# Fitting a nanobody to a hemerythrin-like protein

How does a binder grip helices whose oily side chains lie among amides and charges? It has to cover the nonpolar surface while leaving buried polar groups with partners. Here the target is a hemerythrin-like domain-containing protein from Jannaschia, and the binder is a nanobody.

Target sequence: MTDLSLDTRDSLPEALRALVGGPARPDWASHPEFGPLTQFWLERHMMFRKLLEQIRADATARADGKIAPEAYDRLLMQRGGLFLNELNGHHGIEDQVYFPKMVAAAPQVARAFELLDADHHELHEEIEGFAADANALLRRQAGAAALEARMDKMARFLDRHLTDEEDVVVPVILRVGERHLG

Starting nanobody: QVQLVESGGGSVQAGGSLRLSCAASGRSVSDLDMAWFRQAPGKERENVAVINGIFGLTYYAESVKGRFTISRDNAKNTVYLQMNSLKPEDTAVYYCAADDDFGLGYNDPSYYDYWGQGTQVTVSS

This is the structural model for those sequences.
């Protein structure tokens, strides 16, 4: 359990990578089954990374005194709100729709999806922590330092999870074919 | 599509408390950006509080921070404004507002497509 958590995991476990198989990242885009679903998935993941990076940059600028408190409140409400809602919705669609379809189409890889499901649980806890820390700052009950530390942890967790999810999900999509996933 | 009905307004003496309710229909309040605005006689409508998104990020106008709390009850599909330590300056018609474009709603009334009819709050000295 601890070896597989986002706190301690530094790569997709080799046993799970071998279980999934399939082409490596440099070969994804040229694969005959690479299509709009795979491209959308990868683009959504890039969007989450970029939005979180912007949110982190805003927090650092606030801590450095480069953004006025009320101007920062606007950025945090709008960009933070967008990040939390879109990430939660993205994981919801994965959990309710796509991961079950992939496991049904390729039952042999179910253990890899169990890891991704556990990651979503850990990330949900971090999302809740983000919201609490953001609200404390917006209510002037805390300074920016707690939110900065939250953002740094969330960036590590998100990057680890999204990278490993891509390394599981994309090879599975390429194997089963996008038309079979909807 | 979204309908909003405010209730809970009334008269109270300075230092008192009131809780306003905004019952929503048509959409879940957890899927909306929700806000309270108020308008005093002879003044422009101003933001009081905002609650955005599924996780409930909140914003308060500086004049009400520490005294007012926005919250929601997803089971009742209702947003609340708890108003404590009321002052005569809080006298206004209070409006509930909603928008269905996540993360865009903030303290500008032009971001909100749906509005209630308003409820009067009167604070006497």
């Amino acid at each position: 359990m601890t070896d597989l958590s986002l706190d301690t995991r530094d790569s997709l476990p080799e046993a799970l990578r071998a279980l999934v198989g399939g082409p490596a990242r440099p070969d994804w885009a040229s694969h005959p089954e690479f299509g709009p679903l795979t491209q959308f998935w990868l683009e959504r993941h890039m969007m989450f990374r970029k939005l979180l990076e912007q949110i982190r940059a805003d927090a650092t600028a606030r801590a450095d005194g480069k953004i006025a408190p009320e101007a920062y409140d606007r950025l945090l409400m709008q960009r933070g709100g967008l990040f939390l809602n879109e990430l939660n919705g993205h994981h919801g669609i994965e959990d309710q729709v796509y991961f079950p379809k992939m496991v049904a189409a390729a039952p042999q890889v179910a253990r890899a999806f169990e890891l991704l499901d556990a990651d979503h649980h850990e990330l949900h806890e971090e999302i809740e922590g983000f919201a609490a820390d953001a609200n404390a700052l917006l209510r002037r009950q805390a300074g920016a330092a707690a939110l900065e530390a939250r953002m740094d942890k969330m960036a590590r967790f998100l990057d680890r999870h999204l990278t490993d999810e891509e390394d599981v999900v994309v090879p599975v999509i390429l194997r089963v074919g996008e038309r079979h996933l909807g | 599509q979204v309908q909003l009905v405010e209730s809970g307004g009334g008269s109270v003496q300075a230092g008192g408390s009131l809780r306003l309710s905004c019952a929503a229909s048509g959409r879940s309040v957890s899927d909306l950006d929700m806000a309270w605005f108020r308008q005093a006689p002879g003044k422009e409508r101003e933001n009081v509080a905002v609650i955005n998104g599924i996780f409930g990020l909140t914003y308060y106008a500086e004049s009400v921070k520490g005294r007012f709390t926005i919250s929601r009850d997803n089971a009742k599909n209702t947003v609340y404004l708890q108003m404590n330590s009321l002052k005569p300056e809080d006298t206004a018609v209070y409006y509930c507002a909603a928008d269905d474009d996540f993360g865009l709603g903030y303290n500008d009334p032009s971001y909100y497509d749906y509005w209630g009819q308003g409820t009067q709050v009167t604070v006497s000295s």

All structures, and all verdicts on binding, come from computation rather than measurement. Numbering runs sequentially along each chain, with no antibody scheme. Each variant modifies the current lead, initially the starting nanobody, and is compared with it.

## 1. F55→L + Y106→S

How does predicted affinity respond to F55→L + Y106→S?

Prediction: It falls sharply.

In the lead, CDR2's F55 lies against target L84, N88, H124, I127 and E128, while CDR3's Y106 rests on target R74 and M77. The variant has no reliable pose. Losing either ring's broad packing surface could be responsible.

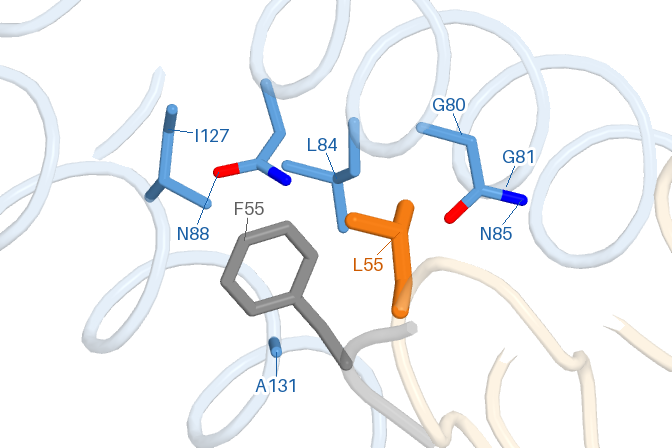
F55→L on the earlier pose near target L84, N88 and I127, with the old side chain gray, the new orange and target residues blue. Throughout, dashed lines are the polar contacts of just the one model drawn; only those that persist from model to model count as bonds in the text.

## 2. L57→R

True or false: L57→R favors binding?

Prediction: False; it strongly disfavors binding.

CDR2's L57 nestles among target M77, G80, L84 and A131. With arginine, the binder cannot be placed confidently. A long, charged side chain probably suits this nonpolar patch poorly.

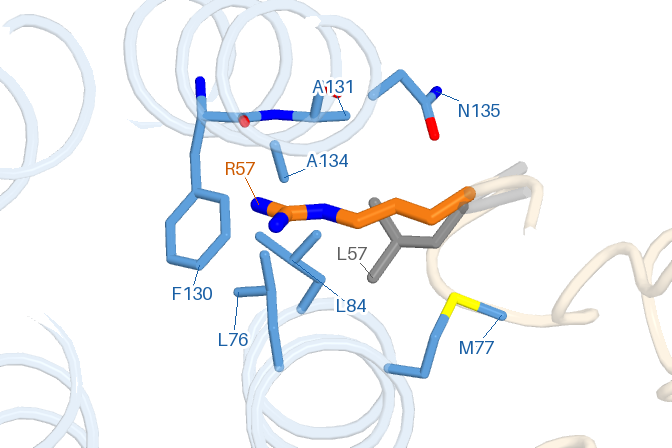
L57→R on the earlier pose, near target M77, L84 and A131.

## 3. G53→D + Y59→H

Is binding lower or higher after G53→D + Y59→H?

Prediction: Much lower.

In CDR2, G53 only grazes target N85, and Y59 covers target D73 and M77. No dependable pose emerges. The added acid and the smaller, more polar ring are both possible causes.

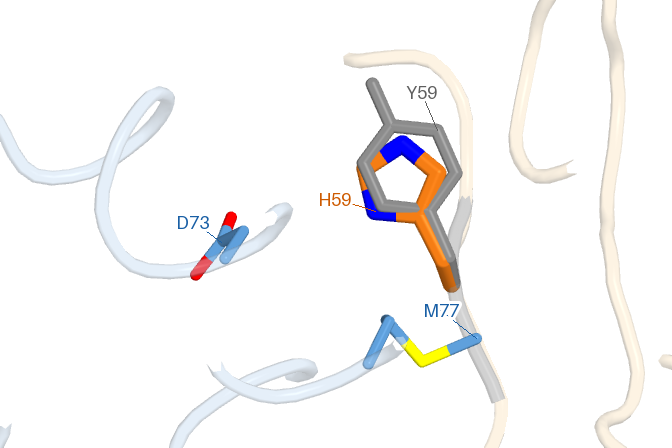
Y59→H on the earlier pose, beside target D73 and M77.

## 4. T58→V + Y106→N

Is binding impaired by T58→V + Y106→N?

Prediction: Yes, severely.

CDR2's T58 hydrogen-bonds to target N135 and R139. Valine lacks its hydroxyl, and asparagine lacks the ring that Y106 lays on target M77. Either loss might explain why the pose becomes uncertain.

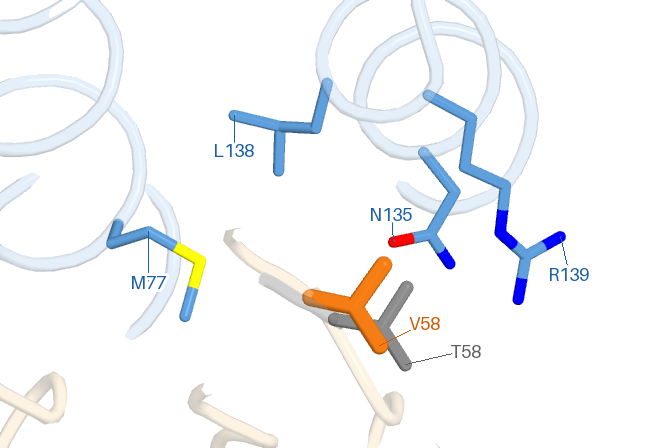
T58→V near target N135 and R139.

## 5. L57→W + L104→Y

Does L57→W + L104→Y deserve priority when choosing binders to make?

Prediction: No; binding drops steeply.

The variant lacks a credible pose. Tryptophan may overfill L57's place between target M77 and A131, or tyrosine may disturb the backbone hydrogen bond from CDR3's L104 to target Q78.

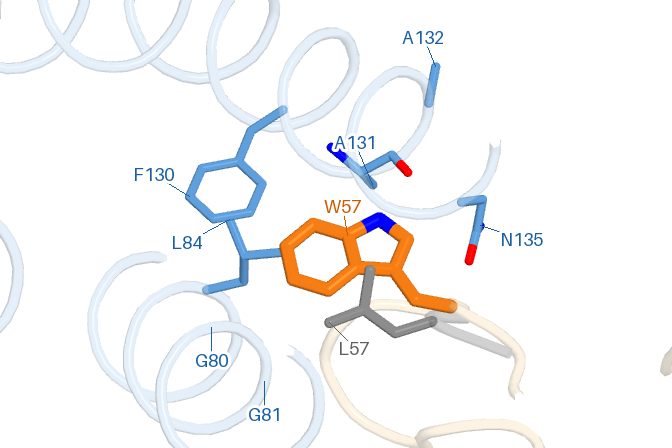
L57→W on the earlier pose, near target G80, L84 and A131.

## 6. I54→V + G56→I

Suppose we introduce I54→V + G56→I. What happens to binding?

Prediction: It stays about the same.

CDR2's I54 makes a backbone hydrogen bond to target N85, whereas valine merely brushes N85 and N88. Binder position 56 keeps its backbone bond to target N135, so that bond does not require glycine. Binder N52 leaves target M77, and L57 leaves target G80. The lead is unchanged.

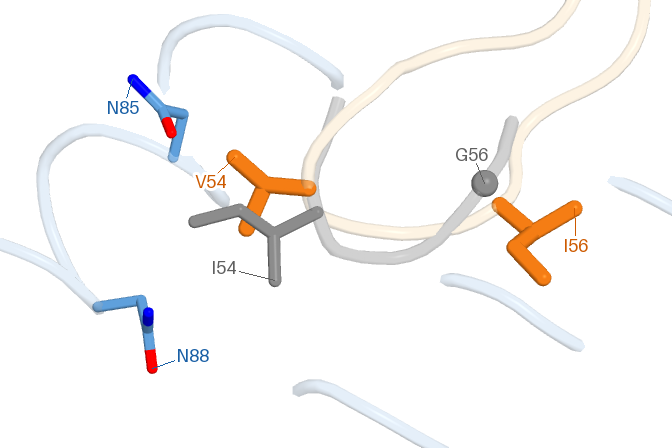
I54→V + G56→I, shown with target N85 and N88.

## 7. F55→I

What does F55→I do to predicted affinity?

Prediction: It lowers it greatly.

This single replacement leaves no trustworthy pose. In this lead, the ring's reach from target L84 across to H124 and E128 appears to matter, and isoleucine probably cannot span it.

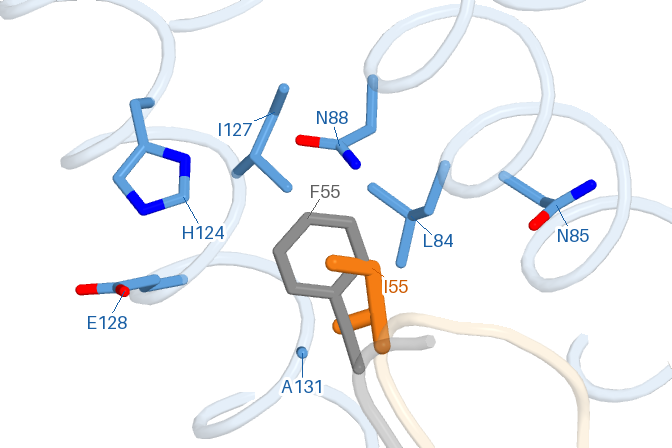
F55→I near target L84, H124, I127 and E128.

## 8. L57→I + T58→L

True or false: L57→I + T58→L favors binding?

Prediction: False; binding is far weaker.

Isoleucine branches closer to the backbone than L57 and may fit differently against target M77 and L84. Leucine cannot reproduce T58's side-chain hydrogen bonds to target N135 and R139. With no convincing pose, the two effects cannot be separated.

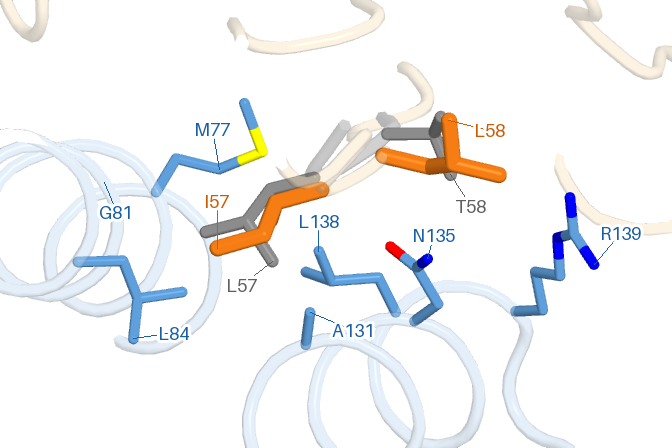
L57→I + T58→L near target M77, L84, N135 and R139.

## 9. T58→M

Does T58→M make binding lower or higher?

Prediction: Much higher.

Methionine keeps the backbone hydrogen bond to target N135. It gives up threonine's side-chain bonds to target N135 and R139 and packs against N135 instead. The hydroxyl is thus dispensable, and a flexible, unbranched chain may fit this surface better. This variant becomes the current lead.

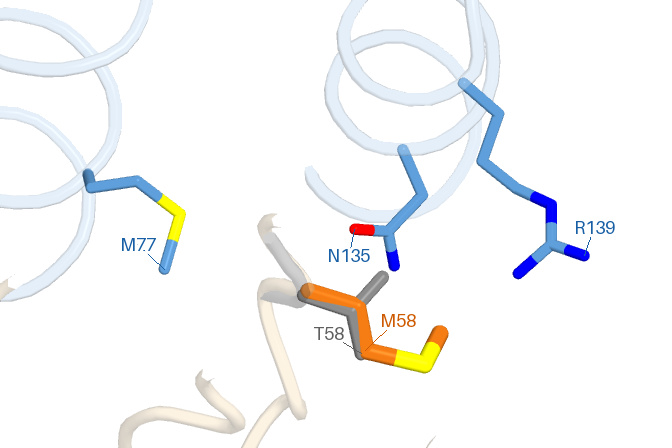
T58→M near target M77, N135 and R139.

## 10. V50→Q + L57→F

Does V50→Q + L57→F impair binding?

Prediction: Yes, heavily.

CDR2's V50 and L57 both touch target M77. Glutamine brings polarity to that oily contact, and phenylalanine brings rigid bulk. Either could account for the lack of a settled pose.

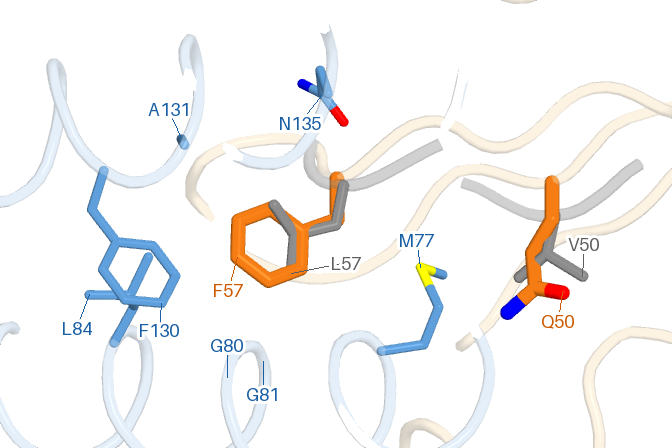
V50→Q + L57→F near target M77, L84 and A131.

## 11. G53→L + I54→L

Should we prioritize G53→L + I54→L?

Prediction: No; binding declines markedly.

In the lead, G53 skims target N85 and I54's backbone bonds to it. The variant cannot be positioned reliably. The loop's shape may change, but these sparse contacts do not explain the result.

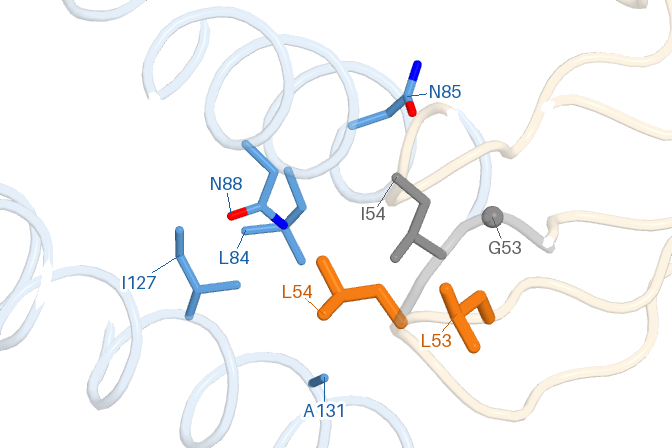
G53→L + I54→L near target L84, N85 and N88.

## 12. G53→K + Y106→F

What happens to binding if we introduce G53→K + Y106→F?

Prediction: It increases.

Lysine packs against target N85, which glycine hardly reached. Phenylalanine keeps Y106's contacts with target M77 and Q78 but loses R74. Binder F55, Y59 and E62 gain packing on target E128, R74 and E70, respectively. Binder Y60 loses a hydrogen bond to target R139, and F102 leaves target N85.

Added packing with an aromatic ring retained may explain the gain, though neither replacement is tested alone. Both join M58 in the current lead.

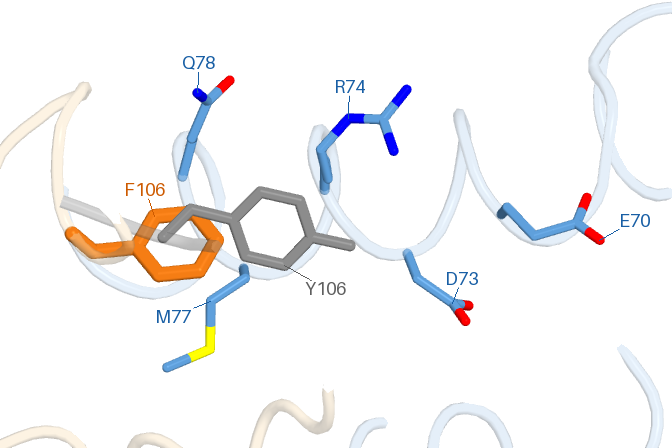
Y106→F near target R74, M77 and Q78.

## 13. F55→I + F102→L

How does predicted affinity change with F55→I + F102→L?

Prediction: It rises.

Isoleucine trades F55's broad footprint for packing on target L84 and N85, plus a backbone hydrogen bond to N85. CDR3's F102 touched target M77, Q78 and G81, but leucine makes no lasting contact. In the binder's framework, E62 gains a salt bridge with target R140, and K65 packs against R140 too. Binder K53, L57 and Y59 lose packing on target N85, G80 and R74, respectively.

F55→I alone was very costly in variant 7, so its effect seems to depend on F102→L or the lead's earlier replacements, perhaps through a shifted pose. This variant becomes the current lead.

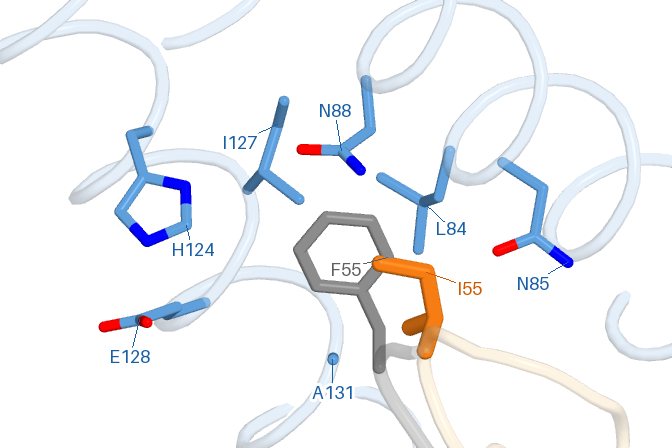
F55→I near target L84, N85 and I127.

## 14. G56→N + M58→L

True or false: G56→N + M58→L favors binding?

Prediction: False; it weakens binding considerably.

Both positions keep their backbone bonds to target N135, and leucine packs there as methionine did. Binder I55, however, loses its backbone bond to target N85. That hints at a displaced loop, but may not explain so large a drop.

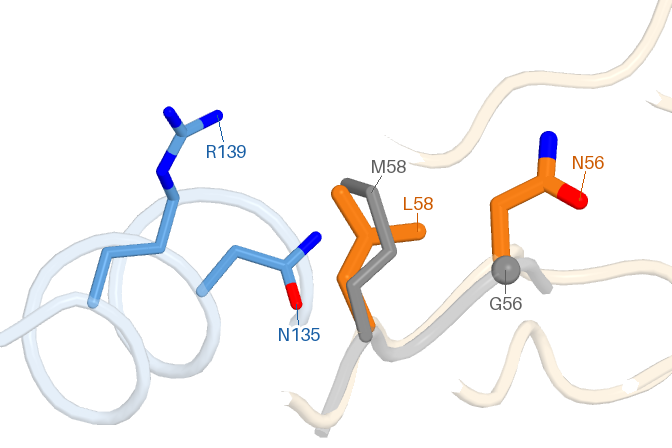
G56→N + M58→L near target N135 and R139.

## 15. G56→A + M58→T

Is binding lower or higher with G56→A + M58→T?

Prediction: Far lower.

Both backbone bonds to target N135 survive, while threonine swaps methionine's packing for a side-chain hydrogen bond to N135. This largely undoes variant 9's contact change and fits a preference for methionine, although alanine may contribute.

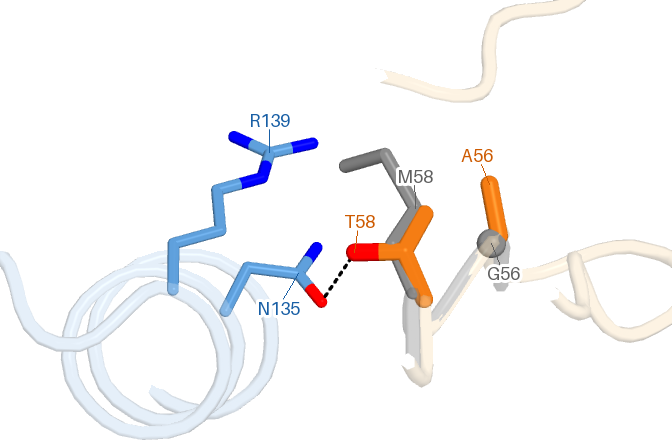
G56→A + M58→T near target N135 and R139.

## What this target asks of a binder

Variant 13 is the best overall, carrying G53→K + F55→I + T58→M + F102→L + Y106→F. It has a confidently modelled interface and much stronger predicted binding than the starting nanobody.

Final nanobody: QVQLVESGGGSVQAGGSLRLSCAASGRSVSDLDMAWFRQAPGKERENVAVINKIIGLMYYAESVKGRFTISRDNAKNTVYLQMNSLKPEDTAVYYCAADDDLGLGFNDPSYYDYWGQGTQVTVSS

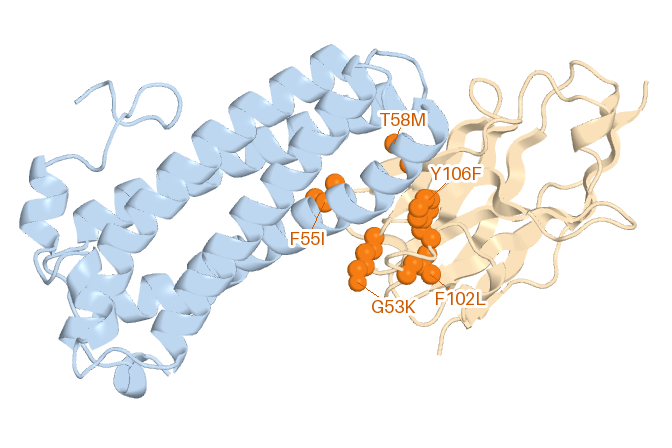
The final complex, with the target pale blue, the binder pale orange and side chains that differ from the start as orange spheres.

The predictions favor nonpolar and aromatic cover for target M77, supplied by binder V50, L57, Y59 and F106. Leucine at 57 and a ring at 106 are worth keeping, since every departure fares poorly, though most come paired with another replacement.

CDR2's backbone meets the target's amides, with K53 and I55 bonding to N85, and G56 and M58 to N135. Methionine at 58 gives the clearest individual gain. In CDR3, L104's backbone bonds to target Q78. At the rim, binder E62 and K65 form salt bridges with target R140 and D73, although neither is varied.

The predictions argue against arginine at binder position 57 and, less conclusively, against bulky rings there or a polar residue at 50. They also discourage shrinking F55 in isolation: isoleucine is favored there only alongside the other replacements.